# Nanobody design against a molybdenum cofactor carrier

The target is a molybdenum cofactor carrier from Gammaproteobacteria.

Target sequence: MAEDGRIPDKYPLIILAESGYRKRTKQNVRDSDATVIIYFDYIYPKGGTELTLLECIKQSKAYLLIDGNEVSIERAAERIYLFCHQNNITTLNVAGPKGVSLPQAHSYTQHVITQMLNKIMNQDQPQT

Starting nanobody, numbered sequentially rather than by an antibody scheme: QVQLQESGGGLVQAGGSLRLSCAASGRGFSSYAMGWYRQAPGKERELVATINRGGSPLYADSVRGRFTIARDNAKNTVYLQMNSLNPEDTAVYYCNADEGVKYGVEGDQYWGQGTQVTVSS

Predicted structure:
Amino acid sequence: MAEDGRIPDKYPLIILAESGYRKRTKQNVRDSDATVIIYFDYIYPKGGTELTLLECIKQSKAYLLIDGNEVSIERAAERIYLFCHQNNITTLNVAGPKGVSLPQAHSYTQHVITQMLNKIMNQDQPQT
Amino acid sequence: QVQLQESGGGLVQAGGSLRLSCAASGRGFSSYAMGWYRQAPGKERELVATINRGGSPLYADSVRGRFTIARDNAKNTVYLQMNSLNPEDTAVYYCNADEGVKYGVEGDQYWGQGTQVTVSS
């Protein structure tokens, strides 16, 4: 019984990962409620991050831009959390530079998503 | 744009209850996410509760089960019912109206001037 009638044990947020392939990028944007685009100072022309942004615009899908060089991990997690709540997002696409080309980008993104998911799990049940 | 005025703060003993109100003037109340934030001395402002346009609430862990946020779009008012108060709830409480983000970066946010809540032991 989830029965406590308030919040299930798991928040139903589905995360879609950016693949870098044009066809999968288009599909992930289409199949999500919104996209979070994490970039670092620039969104480079003809890169995968720009492709994701263009797809969001073409499909009229909600998106949130976060500059990982200006926004702390904690602040970014909070922004994404509120973005999801305010837009009733249950399937979130997450996009950013590939780790091979910008290794700190992968670490930043992973920590942001982890902290954001921790905030969601805390809503489901008291931790203390 | 919207202007926000909080009321209902004051001094209350631990275990007591208090109800904050935030009256909005201006246009578009029903299209904002409404919320309450608080700031204790020496601390950063933190989210207490928010209620989206559709009436779905969200609470900070520290207040879940004790506080209830509600909105009345007909009266352009958001409320925070605070029960089982403890001294750690002592802070200035701010009303917030948030356009949110749909395309790109954050939209406009509007803030009240704040109302003091003091919980004595």
């Amino acid at each position: 019984m989830a029965e406590d009638g308030r919040i299930p044990d798991k928040y139903p947020l589905i995360i879609l990962a950016e693949s870098g392939y044009r066809k999968r990028t288009k599909q992930n944007v289409r199949d999500s409620d919104a996209t979070v685009i994490i970039y670092f100072d620039y969104i480079y022309p003809k890169g995968g991050t720009e492709l994701t942004l263009l797809e969001c615009i073409k499909q009229s899908k909600a998106y949130l831009l976060i500059d990982g060089n200006e926004v702390s991990i904690e602040r970014a997690a909070e922004r994404i959390y509120l973005f999801c709540h305010q837009n009733n997002i249950t399937t979130l696409n997450v996009a950013g530079p590939k780790g091979v080309s910008l290794p700190q980008a992968h670490s930043y993104t992973q920590h942001v998503i982890t902290q954001m998911l921790n905030k969601i799990m805390n809503q489901d049940q008291p931790q203390t | 744009q919207v202007q926000l005025q909080e009321s209902g703060g004051g001094l209350v003993q631990a275990g007591g209850s208090l109800r904050l109100s935030c009256a909005a003037s201006g246009r578009g109340f029903s299209s904002y996410a409404m919320g309450w934030y608080r700031q204790a001395p020496g601390k950063e402002r933190e989210l207490v509760a928010t209620i989206n346009r559709g009436g779905s609430p969200l609470y900070a862990d520290s207040v879940r089960g004790r506080f209830t946020i509600a909105r009345d779009n007909a009266k352009n008012t958001v409320y925070l019912q605070m029960n089982s108060l403890n001294p750690e709830d002592t802070a200035v409480y701010y009303c917030n109206a948030d356009e949110g983000v749909k395309y790109g970066v954050e939209g406009d946010q509007y803030w009240g001037q704040g109302t003091q809540v003091t919980v004595s032991s």

All structures and binding effects described here are computed predictions, not laboratory measurements.

## CDR2, CDR3 and the target strand

Trial 1 combines L58Q and Y103I, which are predicted to impair binding severely. In the reference, initially the starting design, binder Leu58 in CDR2 rests against target Tyr81, His85 and Gln123, while Tyr103 in CDR3 covers target Lys61, Ala62 and Tyr63. The variant has no reliable pose. Adding polarity at one patch and removing a ring from the other could each weaken packing.

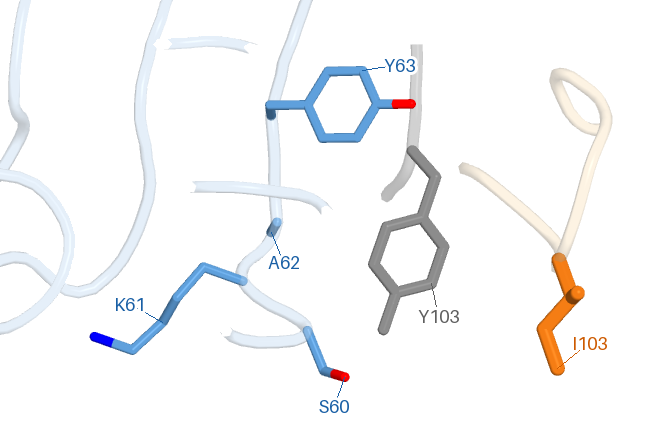
Y103I near target Lys61, Ala62 and Tyr63, overlaid on the reference pose, with the old side chain gray, the new one orange and target residues blue. In every panel, a dashed line is a polar contact in that particular model; the discussion ignores those that don't recur across predictions.

Trial 2, with V101I and D108K, is predicted to bind far worse. Binder Val101 packs against target Leu64 and Phe83, and its backbone hydrogen-bonds to target Asn87; binder Asp108 has no stable contact. No dependable complex emerges. Isoleucine may crowd the site, or the charge reversal may disturb CDR3.

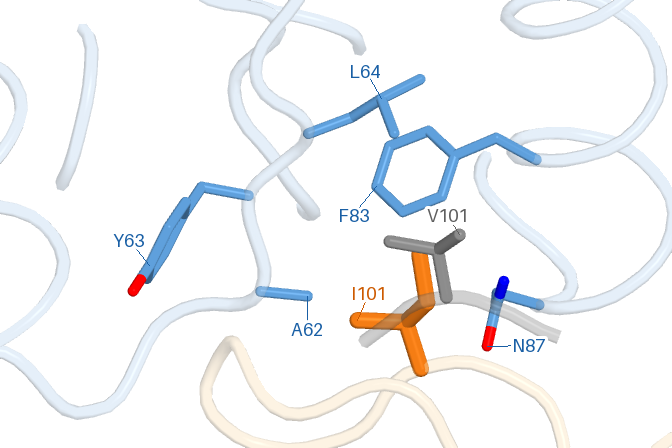
V101I beside target Leu64, Phe83 and Asn87.

In trial 3, Y103I and G104M are predicted to diminish binding sharply. Binder Gly104 forms backbone hydrogen bonds with target Tyr63 and Leu65, along a strand, and the variant cannot be placed with confidence. Glycine allows close approach and unusual backbone angles, which methionine may prevent, although the loss of the neighboring ring could also be responsible.

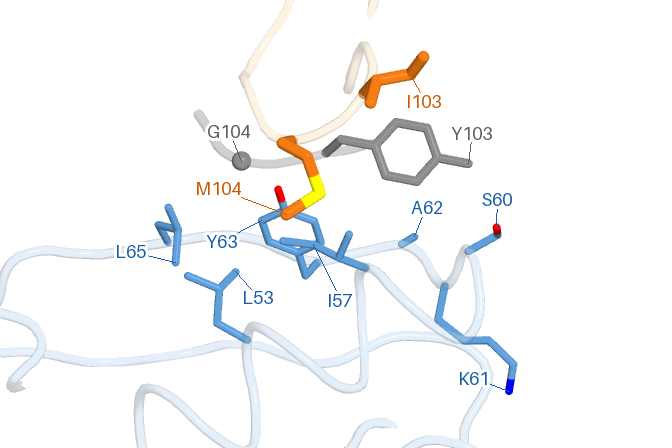
G104M and Y103I overlaid on the reference pose, near target Lys61, Ala62, Tyr63 and Leu65.

Trial 4 pairs L58Y with Y103D and is predicted to bind much worse. The binding position becomes uncertain. Tyrosine needs more room than leucine beside target Tyr81 and His85. Aspartate might seem to complement target Lys61, but it gives up the broad packing surface of binder Tyr103.

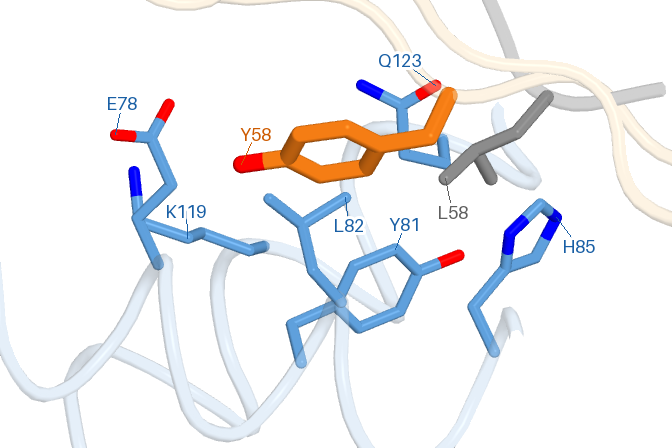
L58Y near target Tyr81, His85 and Gln123.

V101W and K102V, in trial 5, are predicted to impair binding greatly. Binder Lys102 originally lies against target Ala62 and pairs its backbone with target Tyr63, but the variant has no credible pose. Valine could in principle keep that pairing, whereas tryptophan may be too large for the space by target Leu64 and Phe83. Neither mutation is tested alone.

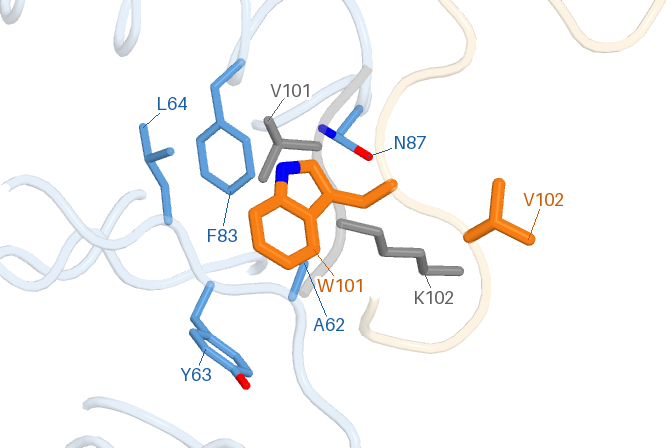
V101W and K102V overlaid on the reference pose, near target Ala62, Tyr63, Leu64 and Phe83.

## Around target His85 and Arg79

Trial 6 introduces S56W and Y59L, which are predicted to diminish binding markedly. In the reference, the backbones of binder Ser56 and Tyr59 hydrogen-bond to target His85 and Gln123, respectively. The variant finds no convincing placement. Since these bonds do not need a particular side chain, the contacts alone do not explain the loss; CDR2 may change shape.

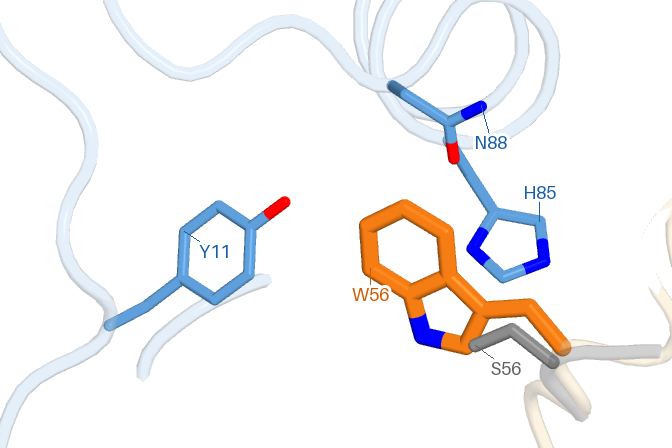
S56W overlaid on the reference pose, near target Tyr11, His85 and Asn88.

With G104S and E106L, trial 7 is predicted to bind far worse. Binder Glu106 packs against target Arg79 and forms a salt bridge with it, which leucine cannot do. Even a small serine may also hinder the approach of binder position 104 to the target strand. With no trustworthy pose, both explanations remain open.

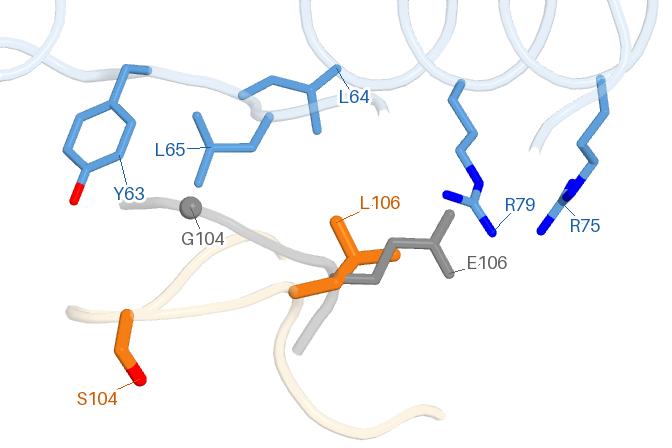
G104S and E106L overlaid on the reference pose, near target Tyr63, Leu65 and Arg79.

Trial 8 makes S56G and P57Y, and is predicted to impair binding heavily. Binder Pro57 only grazes target His85, next to the backbone bond from binder Ser56, yet the variant has no well-defined pose. Adding glycine while removing proline plausibly loosens this part of CDR2.

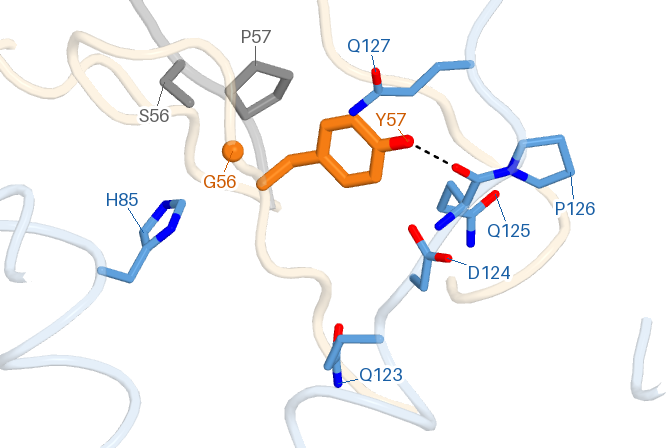
P57Y and S56G near target His85 and Gln123.

## The helix face from target Tyr81 to Asn87

In trial 9, A33L and R53S are predicted to improve binding. Binder Ala33 in CDR1 contacts only target Gln86, whereas leucine also reaches Leu82 and His85. Binder position 53 has no stable contact before or after. The pose shifts: binder Leu47 now packs against target Tyr81, and binder Thr50 hydrogen-bonds to target Tyr81 and His85. Binder Asp61 and Arg64 lose their contacts with target Asn122.

Fuller packing along the helix is a plausible cause, though R53S may contribute indirectly. Both mutations are carried into the new reference.

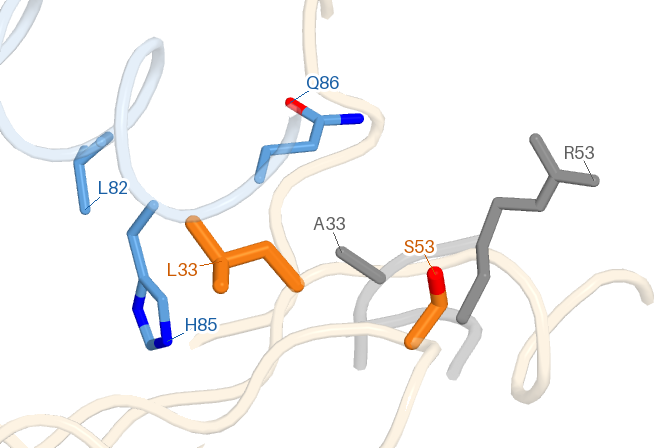
A33L and R53S, with target Leu82, His85 and Gln86.

Trial 10 applies T50Y and Y59R to this reference and is predicted to bind much worse. Binder Tyr59 no longer has a stable contact, but Thr50 now bonds to target Tyr81 and His85. The variant cannot be positioned reliably. Tyrosine keeps a hydroxyl but holds it much farther out, probably a poor fit here; an effect of the arginine cannot be excluded.

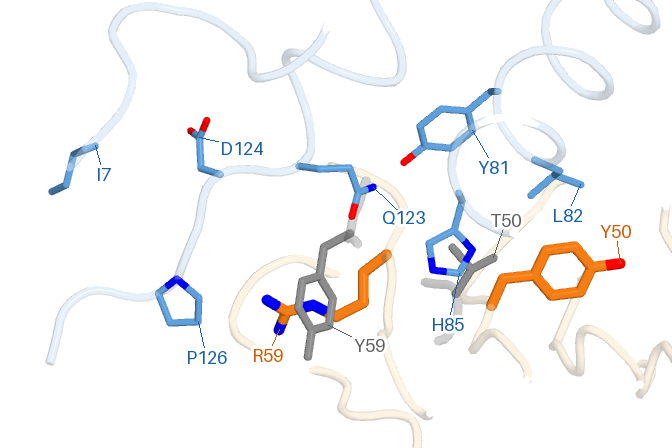
T50Y and Y59R near target Tyr81, His85 and Gln123.

P57R and G100H, in trial 11, are predicted to diminish binding. Like proline, binder Arg57 merely brushes target His85. Binder Gly100 only skims target Gln86, whereas histidine packs against Phe83, Gln86 and Asn87 and hydrogen-bonds to Asn87. Binder Asp61 also regains contact with target Asn122.

However, binder Val101 loses its packing on target Phe83 and its backbone bond to Asn87, and binder Thr50 loses its bond to target Tyr81. The histidine seems to compete with its neighbor, so new contacts come at the expense of existing ones. The reference is unchanged.

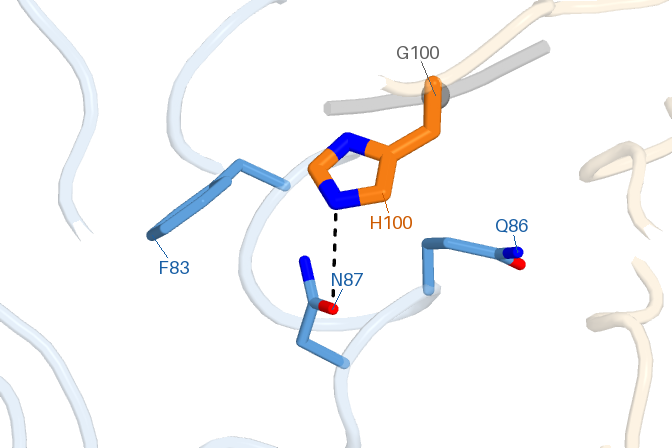
G100H beside target Phe83, Gln86 and Asn87.

## CDR3 and binder position 58

Trial 12, carrying Y103D and G104R, is predicted to impair binding drastically. Binder Tyr103 and Gly104 still lie along target Lys61 to Leu65 in the reference, but the variant yields no reliable complex. Charged side chains replace both the packing ring and the compact glycine, and either could disrupt pairing with the strand.

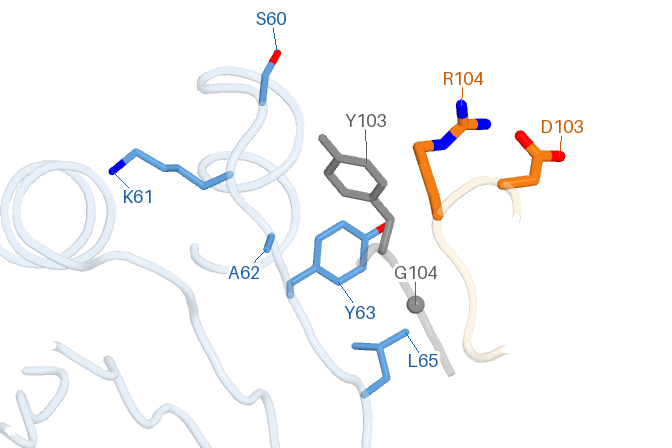
G104R and Y103D overlaid on the reference pose, near target Lys61, Ala62, Tyr63 and Leu65.

In trial 13, D98Y and E99T are predicted to boost binding. Binder Asp98, which hydrogen-bonds to target Gln86 in the starting design, only grazes Leu82 and Gln86 in the reference. Tyrosine packs against target Leu82, a better chemical match for a hydrophobic side chain than a carboxylate. Binder position 99 has only slight contact with target Gln86 as either glutamate or threonine. The ring is the likelier contributor, but removing negative charge may matter too. Both mutations join the reference.

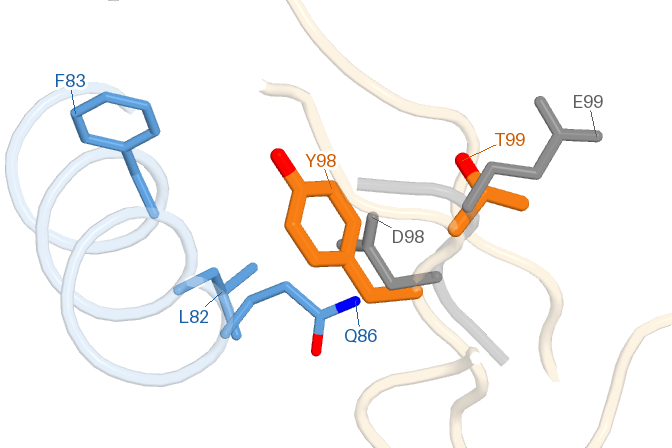
D98Y and E99T near target Leu82, Phe83 and Gln86.

Trial 14 combines L58F and G104Y and is predicted to bind far worse. Binder Leu58 now nestles among target Tyr11, Tyr81, His85 and Ile120, while binder Gly104 retains its backbone bonds to the strand. No dependable pose is found. Both mutations put rings where space may be limited.

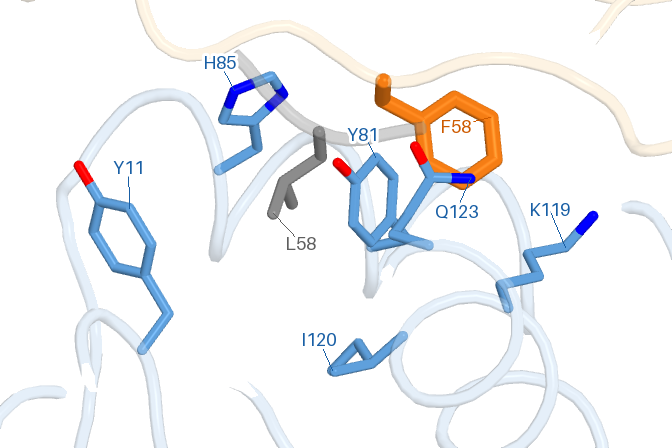
L58F among target Tyr11, Tyr81, His85 and Ile120.

L58Y and Y98N, in trial 15, are predicted to diminish binding greatly. Binder Tyr58 packs against target Tyr81 and Gln123, giving up leucine's contacts with Tyr11, His85 and Ile120. Binder Asn98 loses the packing on target Leu82 and only brushes Gln86. Binder Tyr37 also loses its hydrogen bond to target Glu78, and binder Leu47 and Thr50 lose their packing and hydrogen bond, respectively, with target Tyr81. The pair appears to loosen the fit along the helix and is not retained.

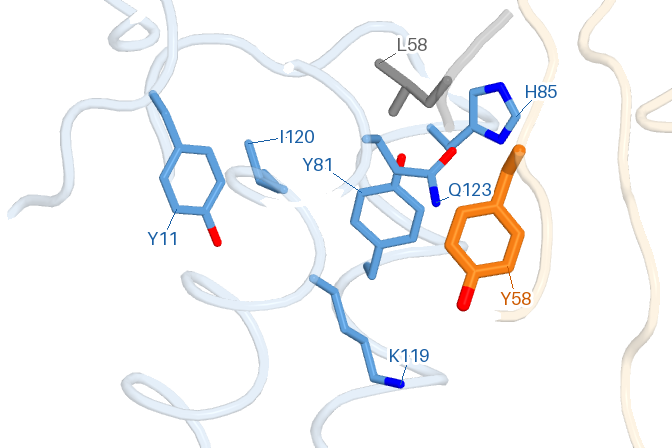
L58Y near target Tyr11, Tyr81, His85 and Ile120.

## What the predictions favor

The best design overall comes from trial 13 and carries A33L, R53S, D98Y and E99T. It is predicted to bind far better than the starting nanobody, with moderate confidence in the modelled interface.

Final sequence: QVQLQESGGGLVQAGGSLRLSCAASGRGFSSYLMGWYRQAPGKERELVATINSGGSPLYADSVRGRFTIARDNAKNTVYLQMNSLNPEDTAVYYCNAYTGVKYGVEGDQYWGQGTQVTVSS

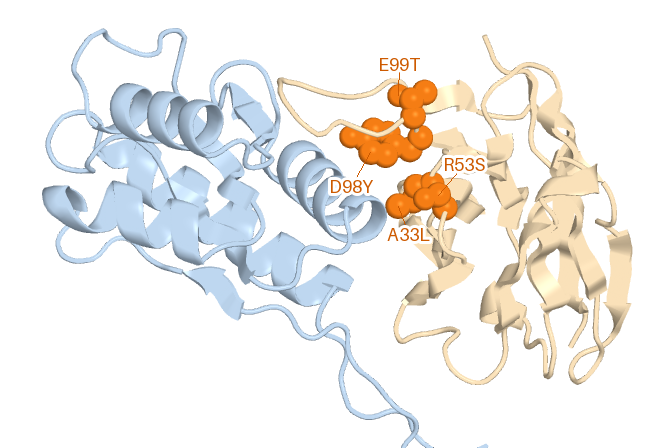
The final complex, with the target pale blue, the binder pale orange and side chains that differ from the start as orange spheres.

On the target helix, the predictions favor hydrophobic packing of the right size: binder Leu33 against His85 and Gln86, binder Tyr98 against Leu82, and binder Leu47 and Leu58 around Tyr81. Polar groups complete this face, with binder Thr50 bonding to target Tyr81 and His85, binder Asn52 to target His85 and Asn88, and binder Tyr37 to target Glu78.

Along the target strand, they favor backbone pairing through binder positions 102 and 104, with glycine at 104 and an aromatic ring at 103. Compact binder Val101 keeps a backbone bond to target Asn87, and acidic binder Glu106 complements target Arg79.

The predictions disfavor polar or aromatic replacements for binder Leu58, extra bulk at binder positions 50, 100, 101 and 104, and loss of Pro57, Tyr103 or the salt bridge. Because every trial changes two residues, these preferences are inferences from paired mutations.